# Minibinder design against an NAD(P)-dependent oxidoreductase

The target is an NAD(P)-dependent oxidoreductase from Pseudomonadota, possibly a single domain of it. The site comprises its N-terminal strand, the following loop and helix, and part of a second helix.

Target sequence: MTLVPGGPPEALRRLQPIFDVLGKRTFITGDEPQTSTAVKIANNFVLGSVIEIIGESMSLVRKFGVEPALFQQVMTEGLFGAPAFHVYGQIIVEEAYDKVGASVHIGLKDANLALAAGEAVDVPLPSANVWRDRLLSAKAHGGADLDWAVMAREQARASGIE

Starting 94-residue binder: MSKRYEKYFKNPEEFKKFLKRIEKALKEVLEELEEESKEDDEDESNPFEVNIFFADDDGSFEFDLKDDDNFEDQLDELIDKVLKYKLRYRRRRR

In silico complex, binder last:
């Protein structure tokens, strides 16, 4: 488990013995609590964006007659061996959206938090709007309680894939 | 340190290792807070707030820790939350 704390330097130094027991790695973000929150928001924004691009890529290769499972192997055995690509790529291949790790509701919250944080500091996040709209579409079709990877199904539908 | 955390471990050796480490760490943190209070005679020292983002392969959560009257209870709650999270994560990978 990775710890990503933010707060006054002396407080973080004092707490380091606890951090060392609870996790393997500690990344101090800054001298205020909100710097930790900002990293969490950015991390979740990256994850939502990864799921979206996997969905787009799966639809692309399917339209050229390539099996999604083969693309999943190429992707994860190549440049994209990170856990997010393994986990969410496989969910999308299997269409296992009823096995919920994070719901569409949670995904919408994460997209909105990213957009609000960006607006507060004038950082545009166009990728967040893309998968936010996917999740809204999933919700409109009654899928609010499905895993947020279901955004890939909405992307497939938008590409004319059943 | 009580046995309240034992339920999060599959074997006694892992629990004993955790118990030794966490008790030592808690002692160090709480003793340093007490020493700081003595040096500042009139001041409660500068209160602090720390936010911690916890990340793993499949999820994350936050915990907000404040230097107030409930600080020791907050540390216990933090430890409990981390251990509960680790147990839930292992169950899902099954």

In the starting model, the binder's first strand paired with the target's N-terminal strand, and the binder's two helices lay against the target's first helix and N-terminus. Each trial changed the working design, the best binder up to that point, and was compared with it. All structures and binding outcomes were computed, and none was measured.

## The N-terminus and the helix contacts

Trial 1 combined Asp56→Pro in the binder's first strand with Lys86→Ile in its second helix. Asp56 had grazed target Met1, and Lys86 had packed against it. The prediction was a much worse binder. Pro56 packed on Met1, but Ile86 had no stable contact, and binder Ile52 and Leu78 lost target Pro5 and Leu22, respectively. Proline may have distorted the strand, though either change could have been responsible.

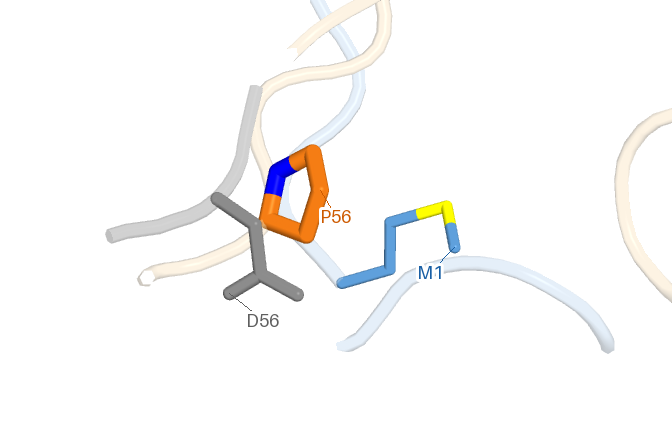
Asp56→Pro beside target Met1, with the old side chain gray, the new one orange and target residues blue. The close-ups each come from a single predicted structure, whose polar contacts are dashed; a bond that most other predictions lack is treated as absent in the text.

Trial 2 made Ala25→Leu in the binder's first helix, where alanine had rested on target Pro17 and Ile18. The computed verdict was greatly reduced binding. No reliable bound arrangement emerged, suggesting that the helices met too closely here to admit leucine.

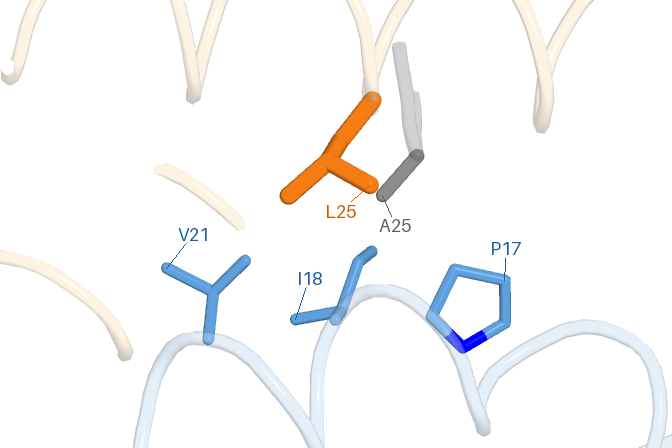
Ala25→Leu with target Pro17, Ile18 and Val21.

Trial 3 paired Ala25→Tyr, at the same spot, with Glu28→Val, whose glutamate had brushed target Pro17. With both included, the binder was expected to fall far behind the working design. Its placement was again uncertain. Crowding at position 25 would fit both trials, though the valine's effect was not separated.

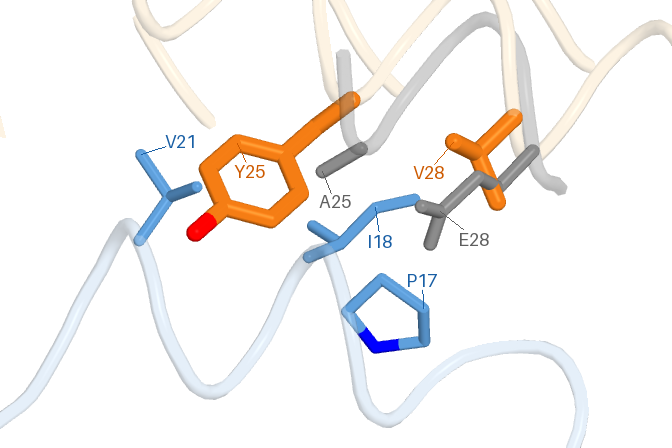
Ala25→Tyr and Glu28→Val with target Pro17, Ile18 and Val21.

Trial 4 made Leu65→Tyr in the binder's second strand and Tyr85→Met in its second helix. The old residues had packed on target Leu15 and Met1, respectively. The result was a much worse predicted binder. Without a dependable model of the complex, the cause remained open.

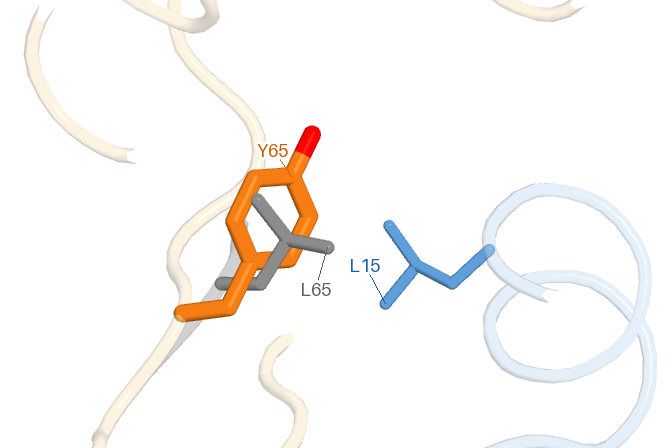
Leu65→Tyr beside target Leu15.

## The paired strand and its flanks

Trial 5 combined Val29→Thr in the binder's first helix with Phe53→Trp in its first strand. Val29 had touched target Leu15 and Ile18. Phe53 had packed on target Val4, Val39, Lys40 and Asn43, with backbone hydrogen bonds to Val4 and Ser36. The predicted verdict was improved binding, and both changes were carried forward. Thr29 kept Ile18 and hydrogen-bonded to the backbone of target Arg14, while Trp53 kept all the phenylalanine's partners. The new hydroxyl or the larger ring could have helped.

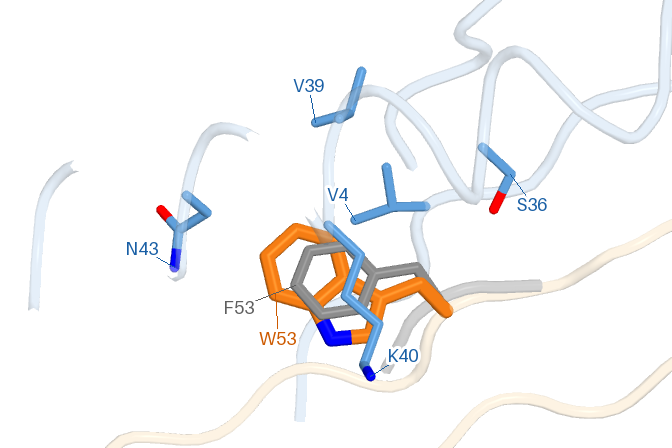
Phe53→Trp with target Val4, Ser36, Val39, Lys40 and Asn43.

Trial 6 made the reversion Trp53→Phe together with Ala55→Phe, further along the strand, where alanine had shared a backbone hydrogen bond with target Thr2. With this pair, the binder was predicted to track the working design closely, and neither change was kept. Phe53 lost target Val39, while Phe55 added packing on Thr2 and Val4. The effects may have cancelled, or both may have been small.

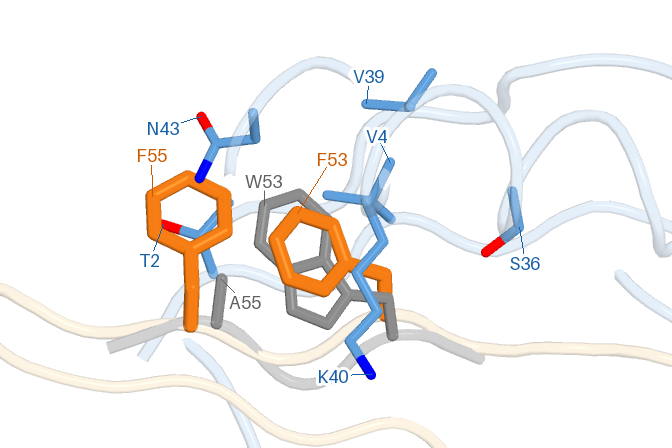
Trp53→Phe and Ala55→Phe with target Thr2, Val4, Ser36, Val39, Lys40 and Asn43.

## The second helix and the loop

Trial 7 made Leu75→Tyr in the binder's second helix, where leucine had packed on target Ile18. The calculation indicated a far worse binder. The complex could not be modelled with confidence; a rigid, hydroxyl-bearing ring probably fitted this nonpolar spot poorly.

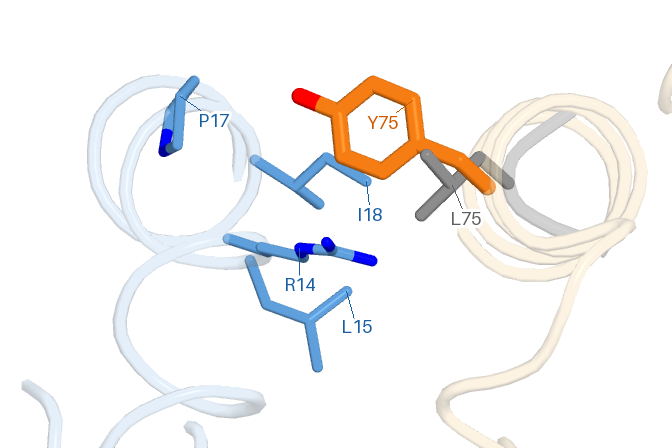
Leu75→Tyr with target Arg14, Leu15, Pro17 and Ile18.

Trial 8 made Lys86→Arg. The binder's lysine had by then been touching target Met1 and hydrogen-bonding to the backbone of target Leu22. The computed verdict was essentially unchanged binding, and lysine stayed. Arginine lost Met1 but kept the hydrogen bond, suggesting that either long, positive side chain could serve.

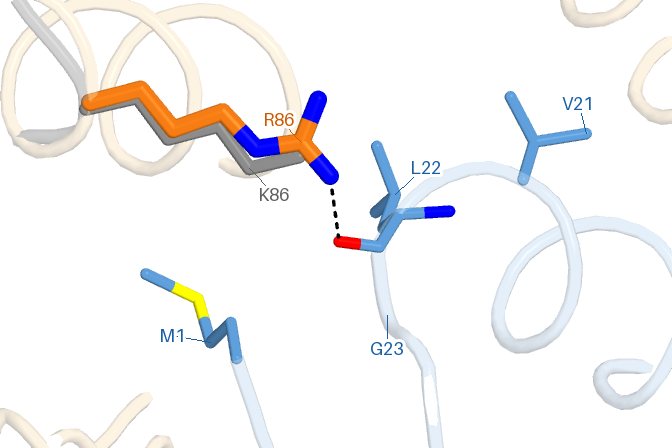
Lys86→Arg with target Met1, Val21, Leu22 and Gly23.

Trial 9 made Phe48→Ser in the binder loop before the first strand, where the ring had covered target Pro8 and Ala11. With serine included, the binder was expected to underperform the working design badly. Ser48 hardly reached either residue, and binder Glu49 and Glu62 also lost contacts with the target's second helix. The ring probably both buried nonpolar surface and steadied this end of the interface.

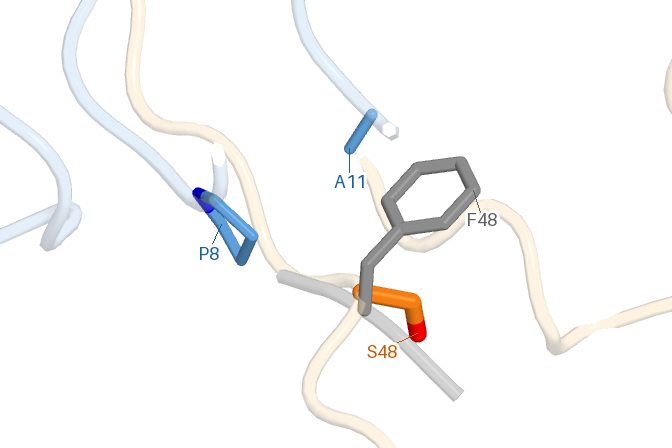
Phe48→Ser with target Pro8 and Ala11.

## Around target Arg14, Ile18 and Leu22

Trial 10 combined Glu36→Trp in the binder's first helix with Phe54→Ala in its first strand. Glu36 had formed a salt bridge with target Arg14 but also sat near the like-charged target Glu10. Phe54 had packed on target Met1 and Leu3. The prediction was a better binder, and both changes entered the working design. Trp36 lay against Glu10, Ala11 and Arg14, while Ala54 kept only Met1. Broader packing and relief of charge repulsion plausibly outweighed the lost salt bridge, although neither change was tested alone.

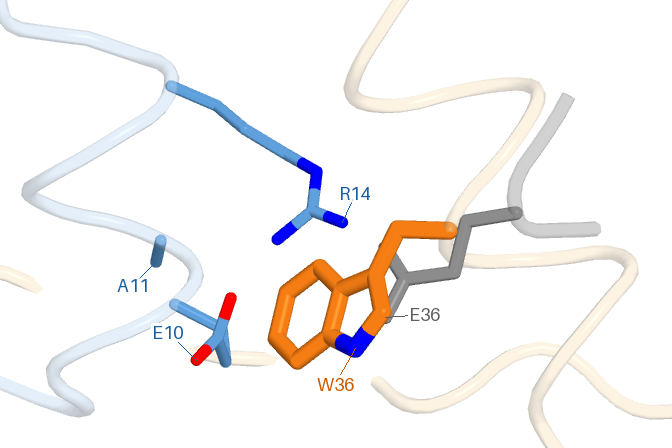
Glu36→Trp with target Glu10, Ala11 and Arg14.

Trial 11 made Leu75→Met at the binder's contact with target Ile18. The modelled verdict was reduced binding. Methionine still touched Ile18, so the contacts did not explain the loss. Taken with the tyrosine result, this suggested a preference for leucine's compact, branched shape.

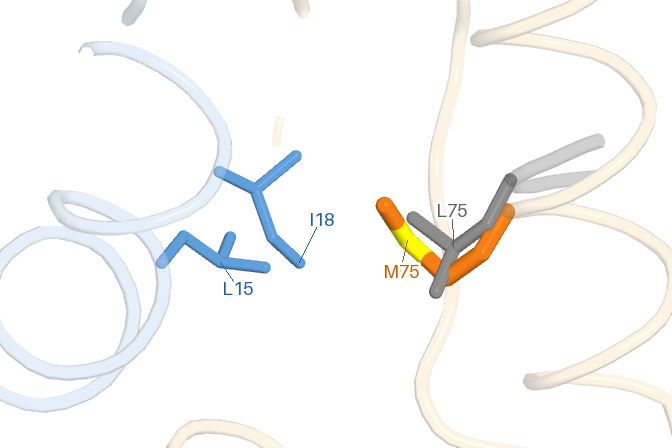
Leu75→Met with target Leu15 and Ile18.

Trial 12 made Glu32→Ser in the binder's first helix. Glutamate had packed on target Arg14 and hydrogen-bonded to it through the binder's backbone. With serine, the binder was predicted to outbind the working design, and the change was kept. Ser32 preserved those interactions and added a side-chain hydrogen bond to Arg14. Its short hydroxyl was probably better placed than the longer carboxylate.

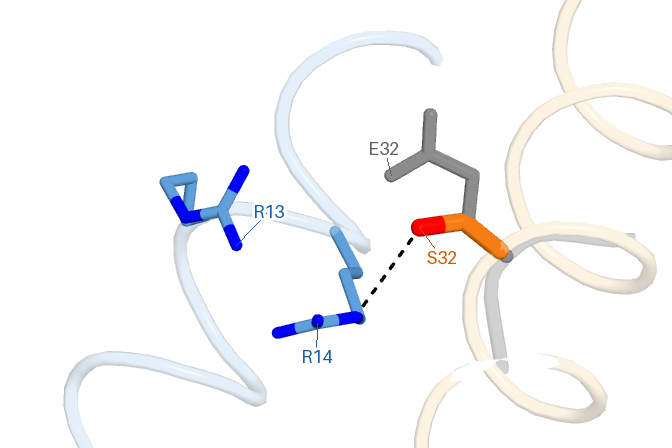
Glu32→Ser with target Arg13 and Arg14.

Trial 13 made Leu78→Phe in the binder's second helix, where leucine had met target Leu22. The outcome was a worse predicted binder. Phe78 still reached Leu22, but binder Leu26 lost target Ile18, so the ring may have disturbed neighboring packing.

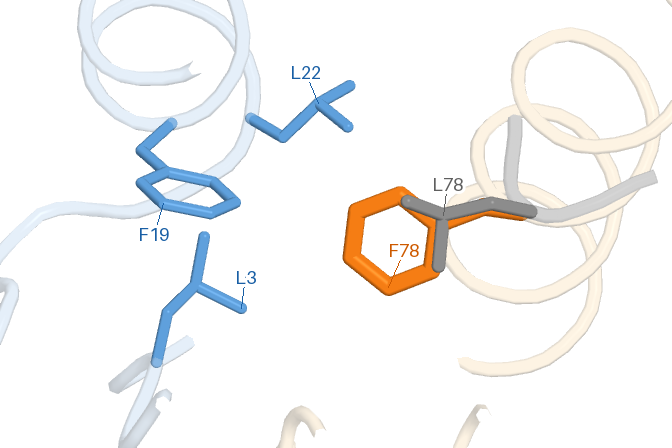
Leu78→Phe with target Leu3, Phe19 and Leu22.

## The strands and their surroundings

Trial 14 made Val50→Phe and Ala55→His in the binder's first strand. Val50 had packed on target Leu12 and Leu15, and Ala55 had paired with the backbone of target Thr2. The computed verdict was sharply reduced binding. Phe50 added target Pro8 and Ala11, and His55 added packing on Thr2, so the loss came despite extra contacts. Crowding at position 50 was plausible but was not isolated.

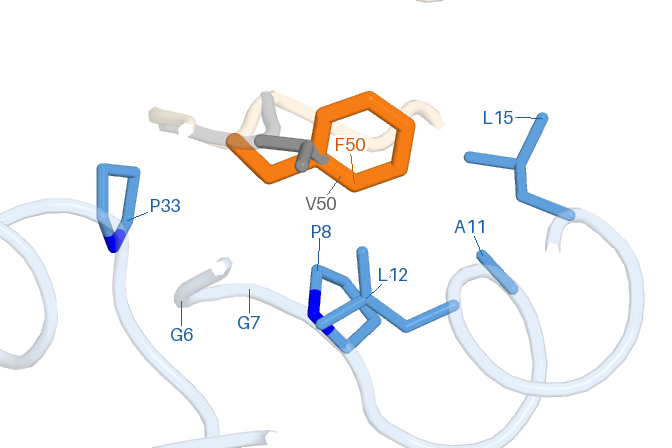
Val50→Phe with target Gly6, Gly7, Pro8, Ala11, Leu12, Leu15 and Pro33.

Trial 15 made Lys86→Glu, replacing the binder's hydrogen-bond donor to the backbone of target Leu22. With glutamate, the binder was expected to underperform the working design. Glu86 bonded to the backbone of target Met1 instead, and binder Phe48 lost target Pro8. Unlike lysine or arginine, a carboxylate cannot donate to a backbone carbonyl, which likely accounted for the difference.

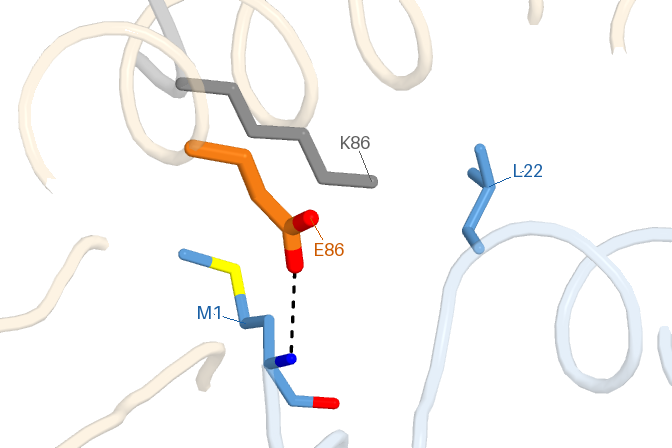
Lys86→Glu with target Met1 and Leu22.

Trial 16 combined Leu33→Val in the binder's first helix with Glu62→Ala in its second strand. Leu33 had packed on target Arg14, while Glu62 had hydrogen-bonded to target Thr37 and formed a salt bridge with target Lys40. The prediction was a much worse binder. Val33 scarcely reached Arg14, and Ala62 kept only its packing on Lys40. Either shortened side chain could have contributed.

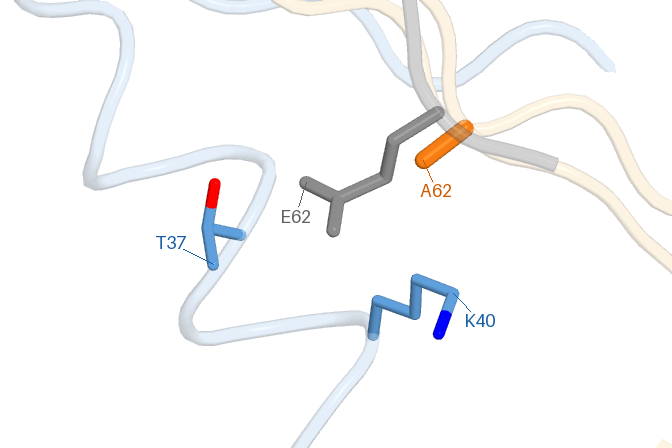
Glu62→Ala with target Thr37 and Lys40.

Trial 17 paired Glu49→Val with Trp53→Phe in the binder's first strand. Glu49 had touched target Pro33, and Trp53 had lain among target Val4, Val39, Lys40 and Asn43. The predicted verdict was greatly reduced binding. Both replacements kept their partners, though binder Leu26, Thr29 and Phe48 lost contacts while others gained some. Phe53 had been tolerated in trial 6, casting suspicion on Val49, but Phe55 might have compensated there.

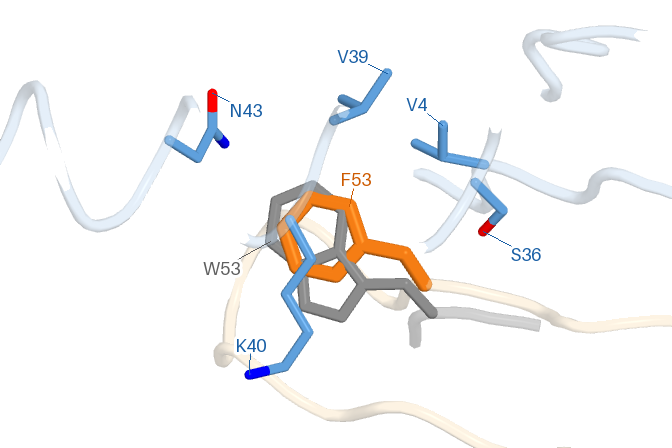
Trp53→Phe with target Val4, Ser36, Val39, Lys40 and Asn43.

Trial 18 made Ala55→Lys, where the binder's backbone had paired with target Thr2. With lysine, the binder was expected to stay level with the working design, and alanine was retained. Lys55 kept the hydrogen bond and added packing on Thr2, suggesting that the backbone mattered more here than the side chain.

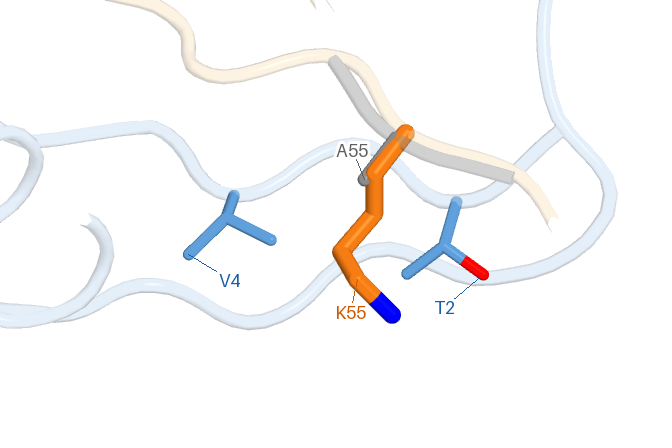
Ala55→Lys with target Thr2 and Val4.

## What the target wants

The best design overall came from trial 12 and carried Val29→Thr, Glu32→Ser, Glu36→Trp, Phe53→Trp and Phe54→Ala. It was predicted to bind far better than the start, with a confidently modelled interface.

Final sequence: MSKRYEKYFKNPEEFKKFLKRIEKALKETLESLEEWSKEDDEDESNPFEVNIWAADDDGSFEFDLKDDDNFEDQLDELIDKVLKYKLRYRRRRR

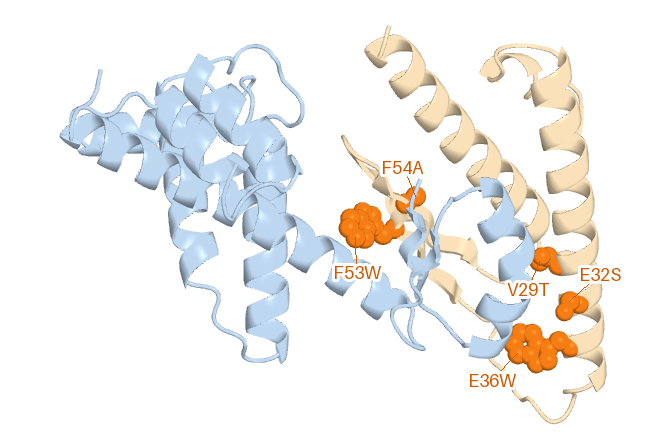
The whole final complex, with the target pale blue, the binder pale orange and side chains that differ from the start as orange spheres.

The predictions favored a binder strand paired with target Thr2, Val4 and Gly6, with an aromatic at binder position 53 and Phe48 covering target Pro8 and Ala11. Around target Arg14, they favored a small hydroxyl side chain at binder position 32 and, with less certain individual credit, Thr29 and Trp36. The binder's second helix did best with leucines at 75 and 78, against target Ile18 and Leu22, and a positive hydrogen-bond donor at 86. Binder position 55 had some latitude.

The predictions argued against enlarging binder Ala25, replacing those leucines, cutting Phe48 down to serine or placing an acid at 86. On the weaker evidence of paired changes, they also favored keeping binder Leu33, Glu49, Val50, Leu65 and Tyr85, preserving Glu62 opposite target Lys40, and leaving proline out of the paired strand.